Nanobody replacements against a Bacteroidales lipocalin-like protein

The target is a lipocalin-like domain-containing protein from Bacteroidales.

Target sequence, possibly one domain of the protein: MVCMTWGCDKKWPINGNLDGYWQLMTVETKANGTKTDCHRMYMGIQLHMVELTDLGGNGYKSFFGEFSYDEDQDIVIIKNLKGKNATSDDGQLAAIPDLNPYGINAQETVFKVVKADGKALILESDYARLTLRSF

Starting nanobody, numbered sequentially along the chain: QVQLVQSGGGLVQAGGSLRLSCAASVRLSSIQIMGWYRQAPGKQRELVADIFNSGETLYADSGKGRFTISRDNAKNTVYLQMNRLKPEDTAVYYCHAFVAFELESDAWGQGTQVTVSS

Here is the predicted structure of the unmutated complex.
């Protein structure tokens, strides 16, 4: 029953090699080529959700957002990032400056998937190139 | 959500050892990162050690070479073995768990005092 009208590989995981929990290692901004080594910052990818987390004491905020992967175009869209606080900013989009440490400078960001082999993940937008590793 | 119950700690002379324990209310396999933080009076809470779901570990410089984080999945428990303790290790030690994709991703233990006398 699982493989009736769909190919068996299309049901799970929907994000392929992008699915899982990733440590954000570097953010390289394209405008000036600045490459920042990230300290204990993470990106989770599950279903249609992305989670951005600072555990490094860097003073950054943490967020949930929408994640979609277009396998045919090898493009990721991250949008509608909101703070992780059930009792305050519920429903409000994150301020862009709060997203900049994660290499995001817009409410909707399109990334090309430069590399996704299950161990390394490299995402590149017009703003930044993000290098992640599985942990 | 996740509850963390700490045990261990106390008063020890410099050069001594202590082992801290932290029991989780869920299987450790469902927790992405567990670790230990500490906070001395008037100081910010700081990382001591992390252990990732993979088993990989990370140590802050302050305890590197002296502290060892480990886990027992059967007992849902994470440990911090602290050797060659110094007076500057005096702090309240907190167990920490991070569970991804939760509104309250961070869980903290109740804290345990470690006091190292000279």
């Amino acid at each position: 029953m699982v493989c009736m009208t769909w190919g068996c590989d299309k049901k799970w995981p929907i994000n392929g090699n992008l699915d899982g929990y990733w440590q954000l290692m570097t953010v390289e901004t394209k405008a000036n080529g600045t490459k920042t080594d990230c300290h204990r910052m993470y990106m989770g990818i599950q279903l249609h959700m992305v989670e951005l987390t600072d555990l490094g004491g860097n003073g950054y905020k943490s967020f949930f957002g929408e994640f979609s992967y277009d396998e045919d175009q090898d493009i990721v869209i991250i949008k509608n990032l909101k703070g992780k606080n059930a009792t305050s900013d519920d429903g409000q989009l994150a301020a862009i400056p709060d997203l900049n440490p994660y290499g995001i400078n817009a409410q909707e960001t399109v990334f090309k998937v430069v590399k996704a082999d299950g161990k390394a993940l490299i995402l590149e937008s017009d703003y930044a190139r993000l290098t992640l590793r599985s942990f | 959500q996740v509850q963390l119950v700490q045990s261990g700690g106390g008063l020890v002379q410099a050069g001594g050892s202590l082992r801290l324990s932290c029991a989780a209310s869920v299987r450790l396999s469902s927790i992405q990162i567990m670790g230990w933080y500490r906070q001395a009076p008037g100081k910010q809470r700081e990382l001591v050690a992390d252990i990732f779901n993979s088993g990989e570990t990370l140590y802050a410089d302050s305890g590197k070479g002296r502290f060892t984080i480990s886990r027992d999945n059967a007992k849902n428990t994470v440990y911090l073995q602290m050797n060659r303790l110094k007076p500057e290790d005096t702090a309240v030690y907190y167990c920490h768990a991070f569970v991804a994709f939760e509104l309250e991703s961070d869980a903290w233990g109740q804290g345990t005092q470690v006091t190292v006398s000279s």

Nothing here was measured at the bench; all structures and binding effects are computational predictions.

The first design makes the replacement H96→Y in the nanobody's CDR3 and is predicted to be strongly deleterious. The histidine rests against target L55. The tyrosine trades that contact for a hydrogen bond to target R40, while binder E102 loses its backbone hydrogen bond to target K84. The larger ring may disturb the seating of the loop by more than a new hydrogen bond can repay. The starting nanobody remains the incumbent.

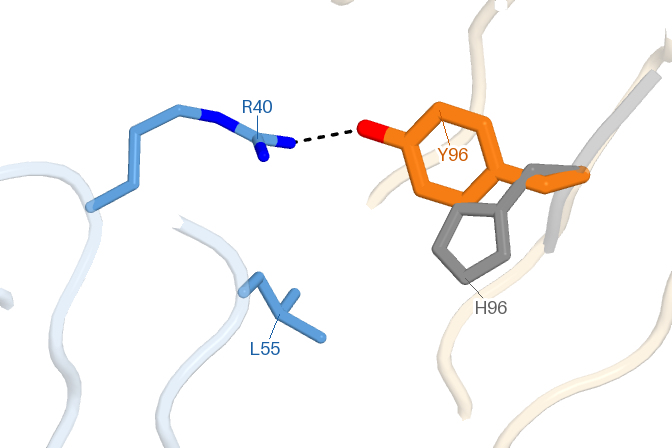
H96→Y beside target R40 and L55, with the old side chain gray, the new one orange and target residues blue. Only one of the repeated predictions is pictured each time, with dashes for its possible hydrogen bonds; the text goes by what most predictions agree on, which may be fewer bonds.

Pairing D50→R in CDR2 with F101→Q in CDR3 ranks far worse than the incumbent. Binder D50 forms a salt bridge with target R40, and F101 lies across target Y21, G44, I45, Q46, M49, V50, E51 and F64, with a backbone hydrogen bond to E51. The variant cannot be placed reliably on the target, so its contacts are unknown. Either the charge reversal or the loss of the aromatic ring could be responsible.

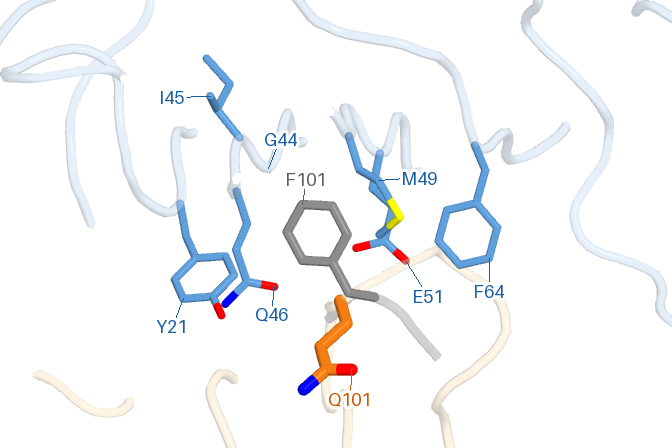
F101→Q, laid onto the incumbent's pose, with target Y21, G44, I45, Q46, M49, E51 and F64.

S105→T, in CDR3, is expected to reduce affinity sharply. The serine hydrogen bonds to target E51 and K84, whereas the threonine only leans on K84, and the backbone bond from binder E102 to that lysine disappears. Threonine still has a hydroxyl, so the trouble may be its branched shape, which could fit poorly in this stretch of the loop.

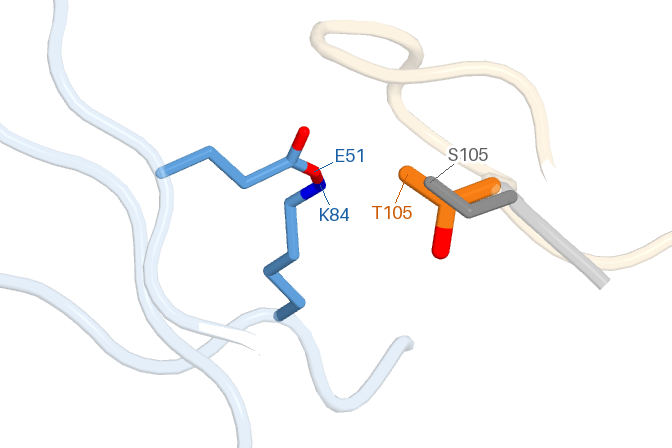
S105→T with target E51 and K84.

Two CDR2 replacements, D50→P and F52→Y, are together predicted to destabilize the complex severely. In the incumbent, D50 pairs with target R40 and F52 sits against target Y42 and F135; the variant has no trustworthy binding arrangement. Proline removes the charge and constrains the backbone, while tyrosine adds a polar group to an aromatic contact. Their effects cannot be separated here.

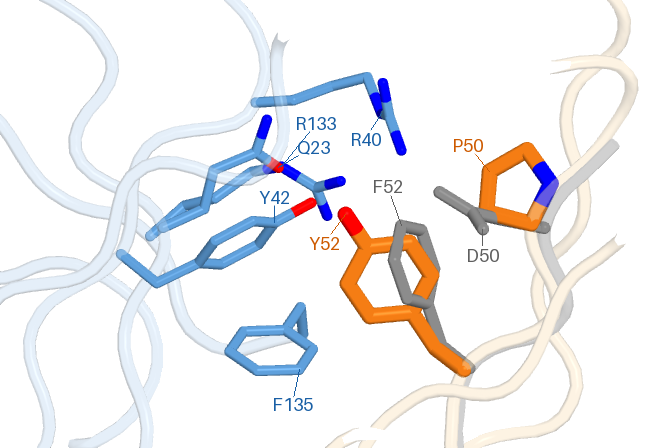
D50→P and F52→Y, superposed on the incumbent's pose, with target Q23, R40, Y42, R133 and F135.

With Q32→N in CDR1, the design ranks better and becomes the incumbent. The glutamine lies against target Y21, while the asparagine, shorter by a methylene, only grazes target Y21 and F135. Binder F98 now meets that tyrosine, and binder F101 loses contact with it. The shorter amide may let CDR3 settle differently around the ring, although this exchange of contacts does not clearly explain the gain.

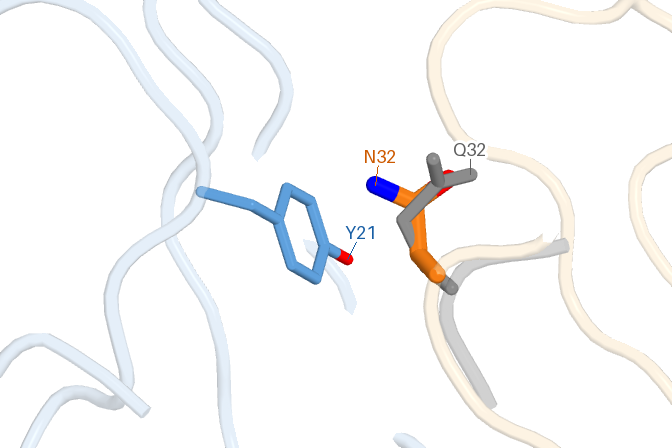
Q32→N beside target Y21.

A100→G, made in CDR3 on top of N32, is predicted to boost binding and is carried forward. The alanine contacts target Y21; the glycine just brushes target Y21 and E51. Binder F101 regains Y21, and the model also picks up packing of binder L58 on target R40 and a hydrogen bond from binder S105 to target E51. Against that, F101 leaves target F64, and binder E102 loses its backbone bond to target K84. Removing the methyl plausibly gives the loop room or backbone freedom to fit the surface.

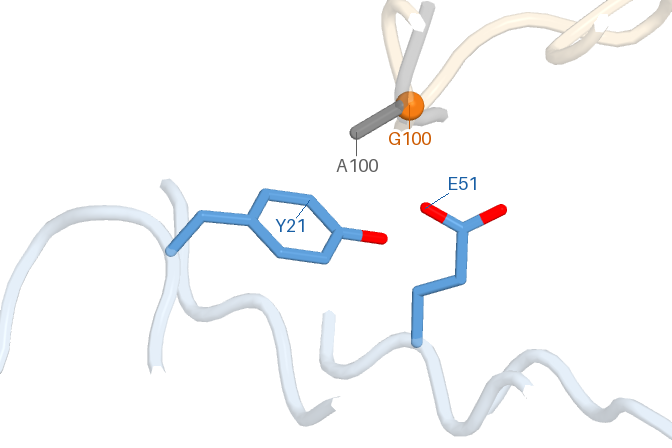
A100→G with target Y21 and E51.

The CDR3 replacement F98→L is predicted to diminish binding, so the phenylalanine stays. Its ring spans target Y21, T53 and L55. Leucine keeps Y21 and L55 but misses T53, and an added contact between binder H96 and target L55 does not compensate. A broad, flat side chain seems to cover this patch better than a smaller, branched one.

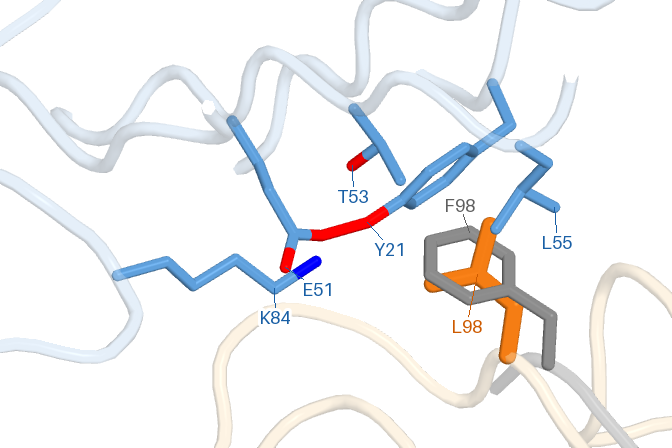
F98→L with target Y21, E51, T53, L55 and K84.

In CDR1, S29→G is predicted to be neutral. Neither residue makes a persistent contact with the target, which is consistent with the hydroxyl contributing little to the interface. The incumbent keeps its serine.

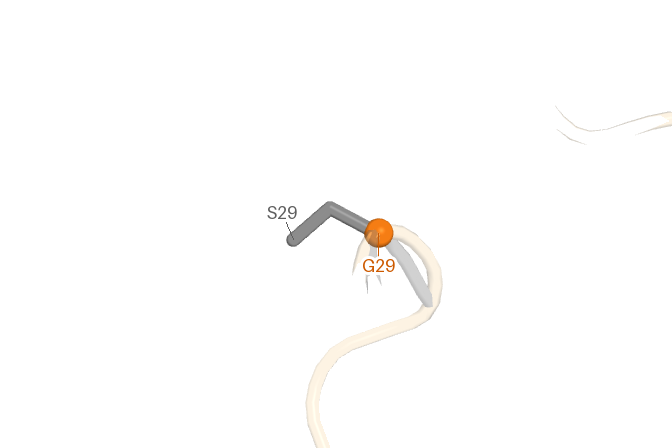
S29→G, with no target residue near enough to be drawn.

The design carrying E56→R in CDR2 ranks far worse. The glutamate forms a salt bridge with target R133, and the replacement puts a positive charge close to that same arginine. Losing the attraction is the likely cost, perhaps compounded by repulsion.

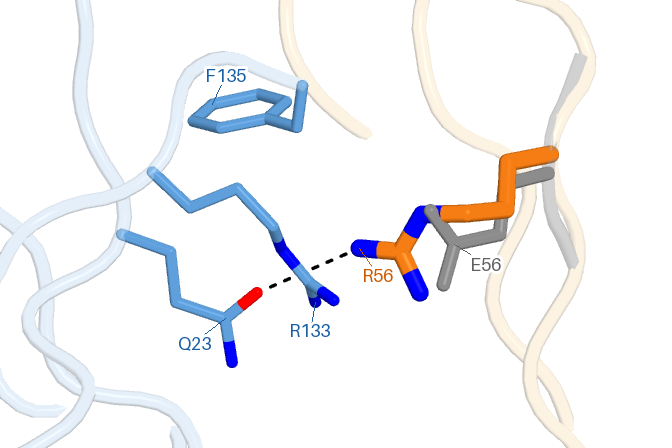
E56→R with target Q23, R133 and F135.

L103→P and S105→G, made together in CDR3, are predicted to stabilize the complex, and both pass into the new incumbent. By this stage L103 has no lasting target contact, and the proline touches target F64 only lightly. The glycine gives up the serine's hydrogen bonds to target E51 and K84 without replacing them, while binder F101 recovers its contact with target F64. Those hydrogen bonds are evidently dispensable in this setting. Proline restricts the backbone and glycine frees it, so the pair may reshape the loop to seat F101 better, but neither can be credited alone.

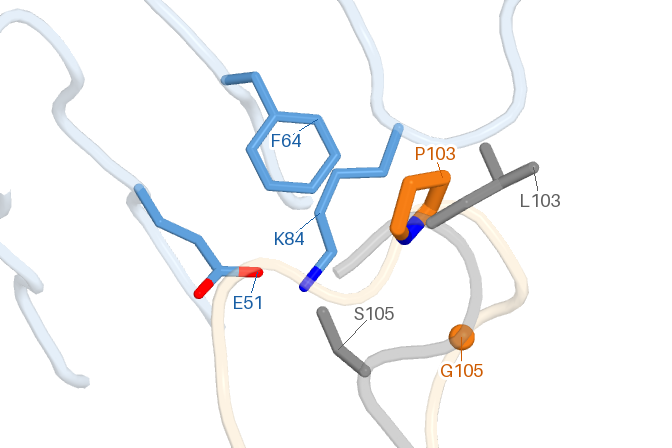
L103→P and S105→G with target E51, F64 and K84.

G100→Y is expected to reduce affinity greatly. Where the glycine skims target Y21 and E51, the tyrosine presses against target Y21, Y42, M43, G44, E51 and F135, and binder F52 gains target Y42. However, binder N32 comes away from target F135 and binder F98 from target Y21. The ring appears to win its contacts by displacing its neighbors, so a wider footprint for one residue need not mean a better interface.

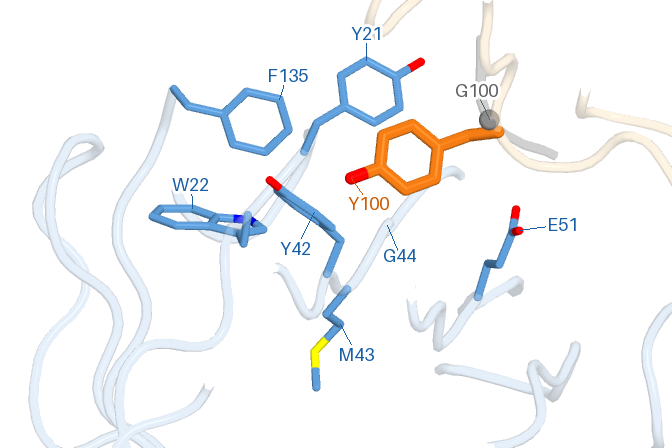
G100→Y with target Y21, W22, Y42, M43, G44, E51 and F135.

Back in CDR2, E56→Y is predicted to be highly deleterious. Tyrosine cannot reproduce the glutamate's salt bridge to target R133, and the variant yields no dependable model of the complex. Since a neutral side chain and a positive one both fare badly here, the negative charge itself probably matters.

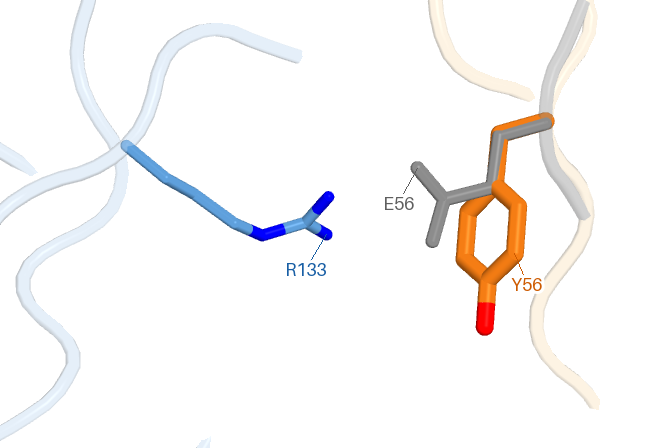
E56→Y, placed on the incumbent's pose, beside target R133.

G100→S ranks far below the incumbent. The serine turns the glycine's glancing contact with target Y21 into real packing, but binder F101 loses that tyrosine and binder N32 loses target F135. Even a small polar side chain seems to interfere with the residues around it.

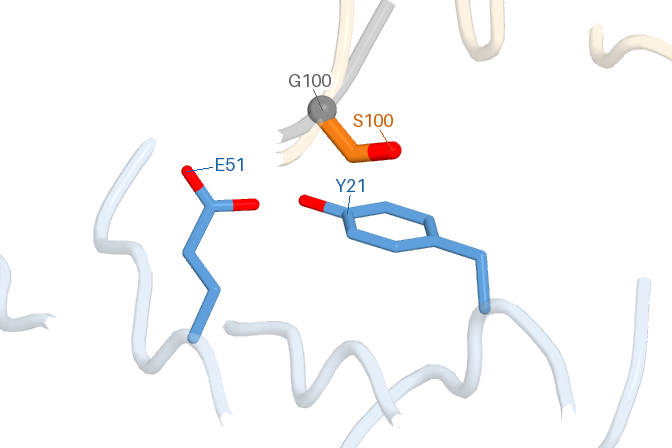
G100→S with target Y21 and E51.

G100→A, which restores the starting residue, is predicted to diminish binding steeply. The methyl settles against target Y21, which glycine hardly reaches, and binder N32 again parts from target F135. Tyrosine, serine and alanine all share that loss, suggesting that this position needs either the absence of a side chain or a backbone conformation that glycine adopts most easily.

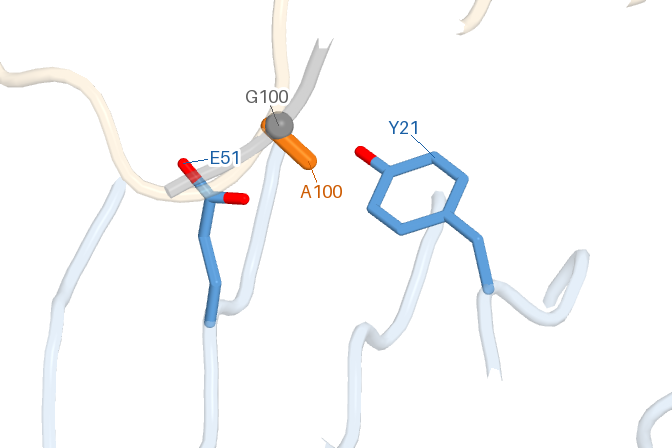
G100→A with target Y21 and E51.

The CDR2 replacement D50→N is predicted to destabilize the complex greatly. The aspartate is salt-bridged to target R40, whereas the asparagine variant finds no reliable placement. These side chains are nearly the same size and shape, and nothing else changes, so this is the cleanest indication that position 50 needs its charge.

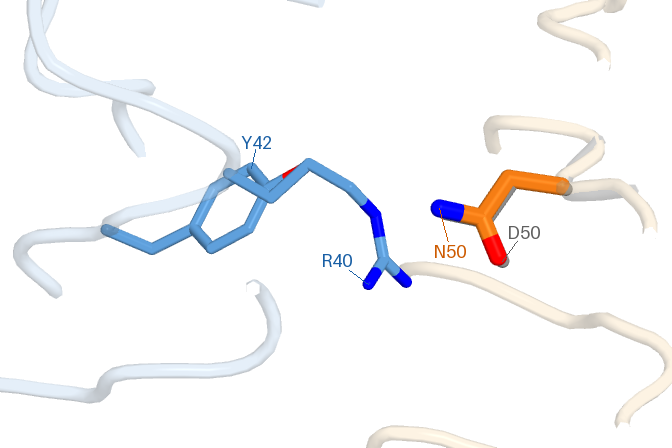
D50→N, overlaid on the incumbent's pose, with target R40 and Y42.

Combining F52→M in CDR2 with H96→G in CDR3 gives a design that ranks much worse. In the incumbent, F52 lies against target F135 and H96 has no consistent target contact. The variant's position is too uncertain to read contacts from. Methionine may be a poor substitute for the aromatic ring, or glycine may loosen the base of CDR3, or both.

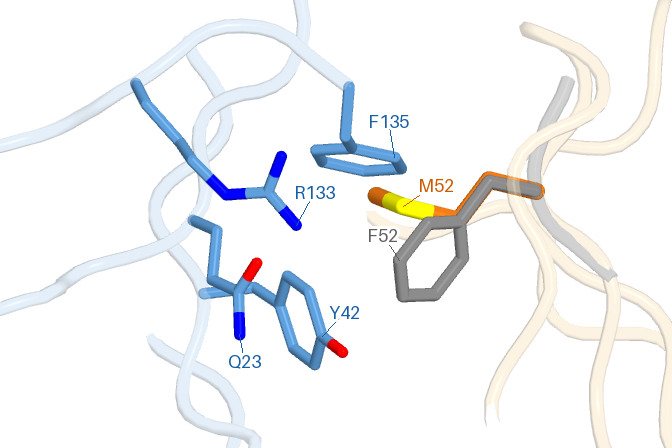
F52→M, laid onto the incumbent's pose, with target Q23, Y42, R133 and F135.

F98→K with F101→E, both in CDR3, is expected to cause a large drop in affinity. F98 covers target Y21, T53 and L55, and F101 covers the broad strand surface that includes target I45, M49, V50 and F64. No convincing complex emerges for the variant. Burying charges in place of these rings would probably cost both desolvation energy and packing, though the share of each replacement is unknown.

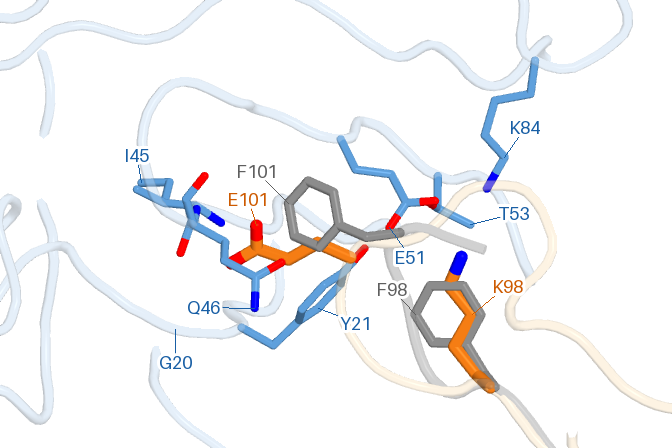
F98→K and F101→E, superposed on the incumbent's pose, with target G20, Y21, I45, Q46, E51, T53 and K84.

The best design overall carries Q32→N, A100→G, L103→P and S105→G. It ranks far better than the starting nanobody, and its interface is predicted with confidence.

Final sequence: QVQLVQSGGGLVQAGGSLRLSCAASVRLSSINIMGWYRQAPGKQRELVADIFNSGETLYADSGKGRFTISRDNAKNTVYLQMNRLKPEDTAVYYCHAFVGFEPEGDAWGQGTQVTVSS

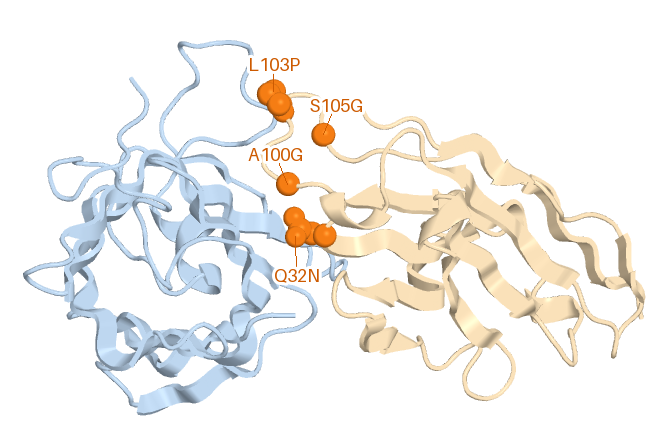
The whole final complex, with the target pale blue, the binder pale orange and the side chains that differ from the start as orange spheres.

Against this target, the predictions favor a binder that meets two arginines with acids and covers the strand surface with aromatic rings. Binder D50 pairs with target R40, supported by a hydrogen bond from binder Y37 and packing from L47 and L58, while binder E56 pairs with target R133. Binder F101 makes the broadest contact and adds a backbone hydrogen bond to target E51, although it is only ever replaced alongside another residue. Binder F98 bridges target Y21, T53 and L55, where phenylalanine is preferred to leucine. Binder I33 and F52 supply hydrophobic contact around target F135, and the short amide of binder N32 fits against target Y21 and F135.

Around the CDR3 rings, the predictions favor residues that seem to shape the loop more than touch the target: glycine at 100, and proline at 103 together with glycine at 105. They disfavor neutralizing or reversing either acid, exchanging both CDR3 phenylalanines for charged residues, and placing tyrosine at 96 or threonine at 105. They also disfavor every side chain tried at 100, however much extra contact it makes.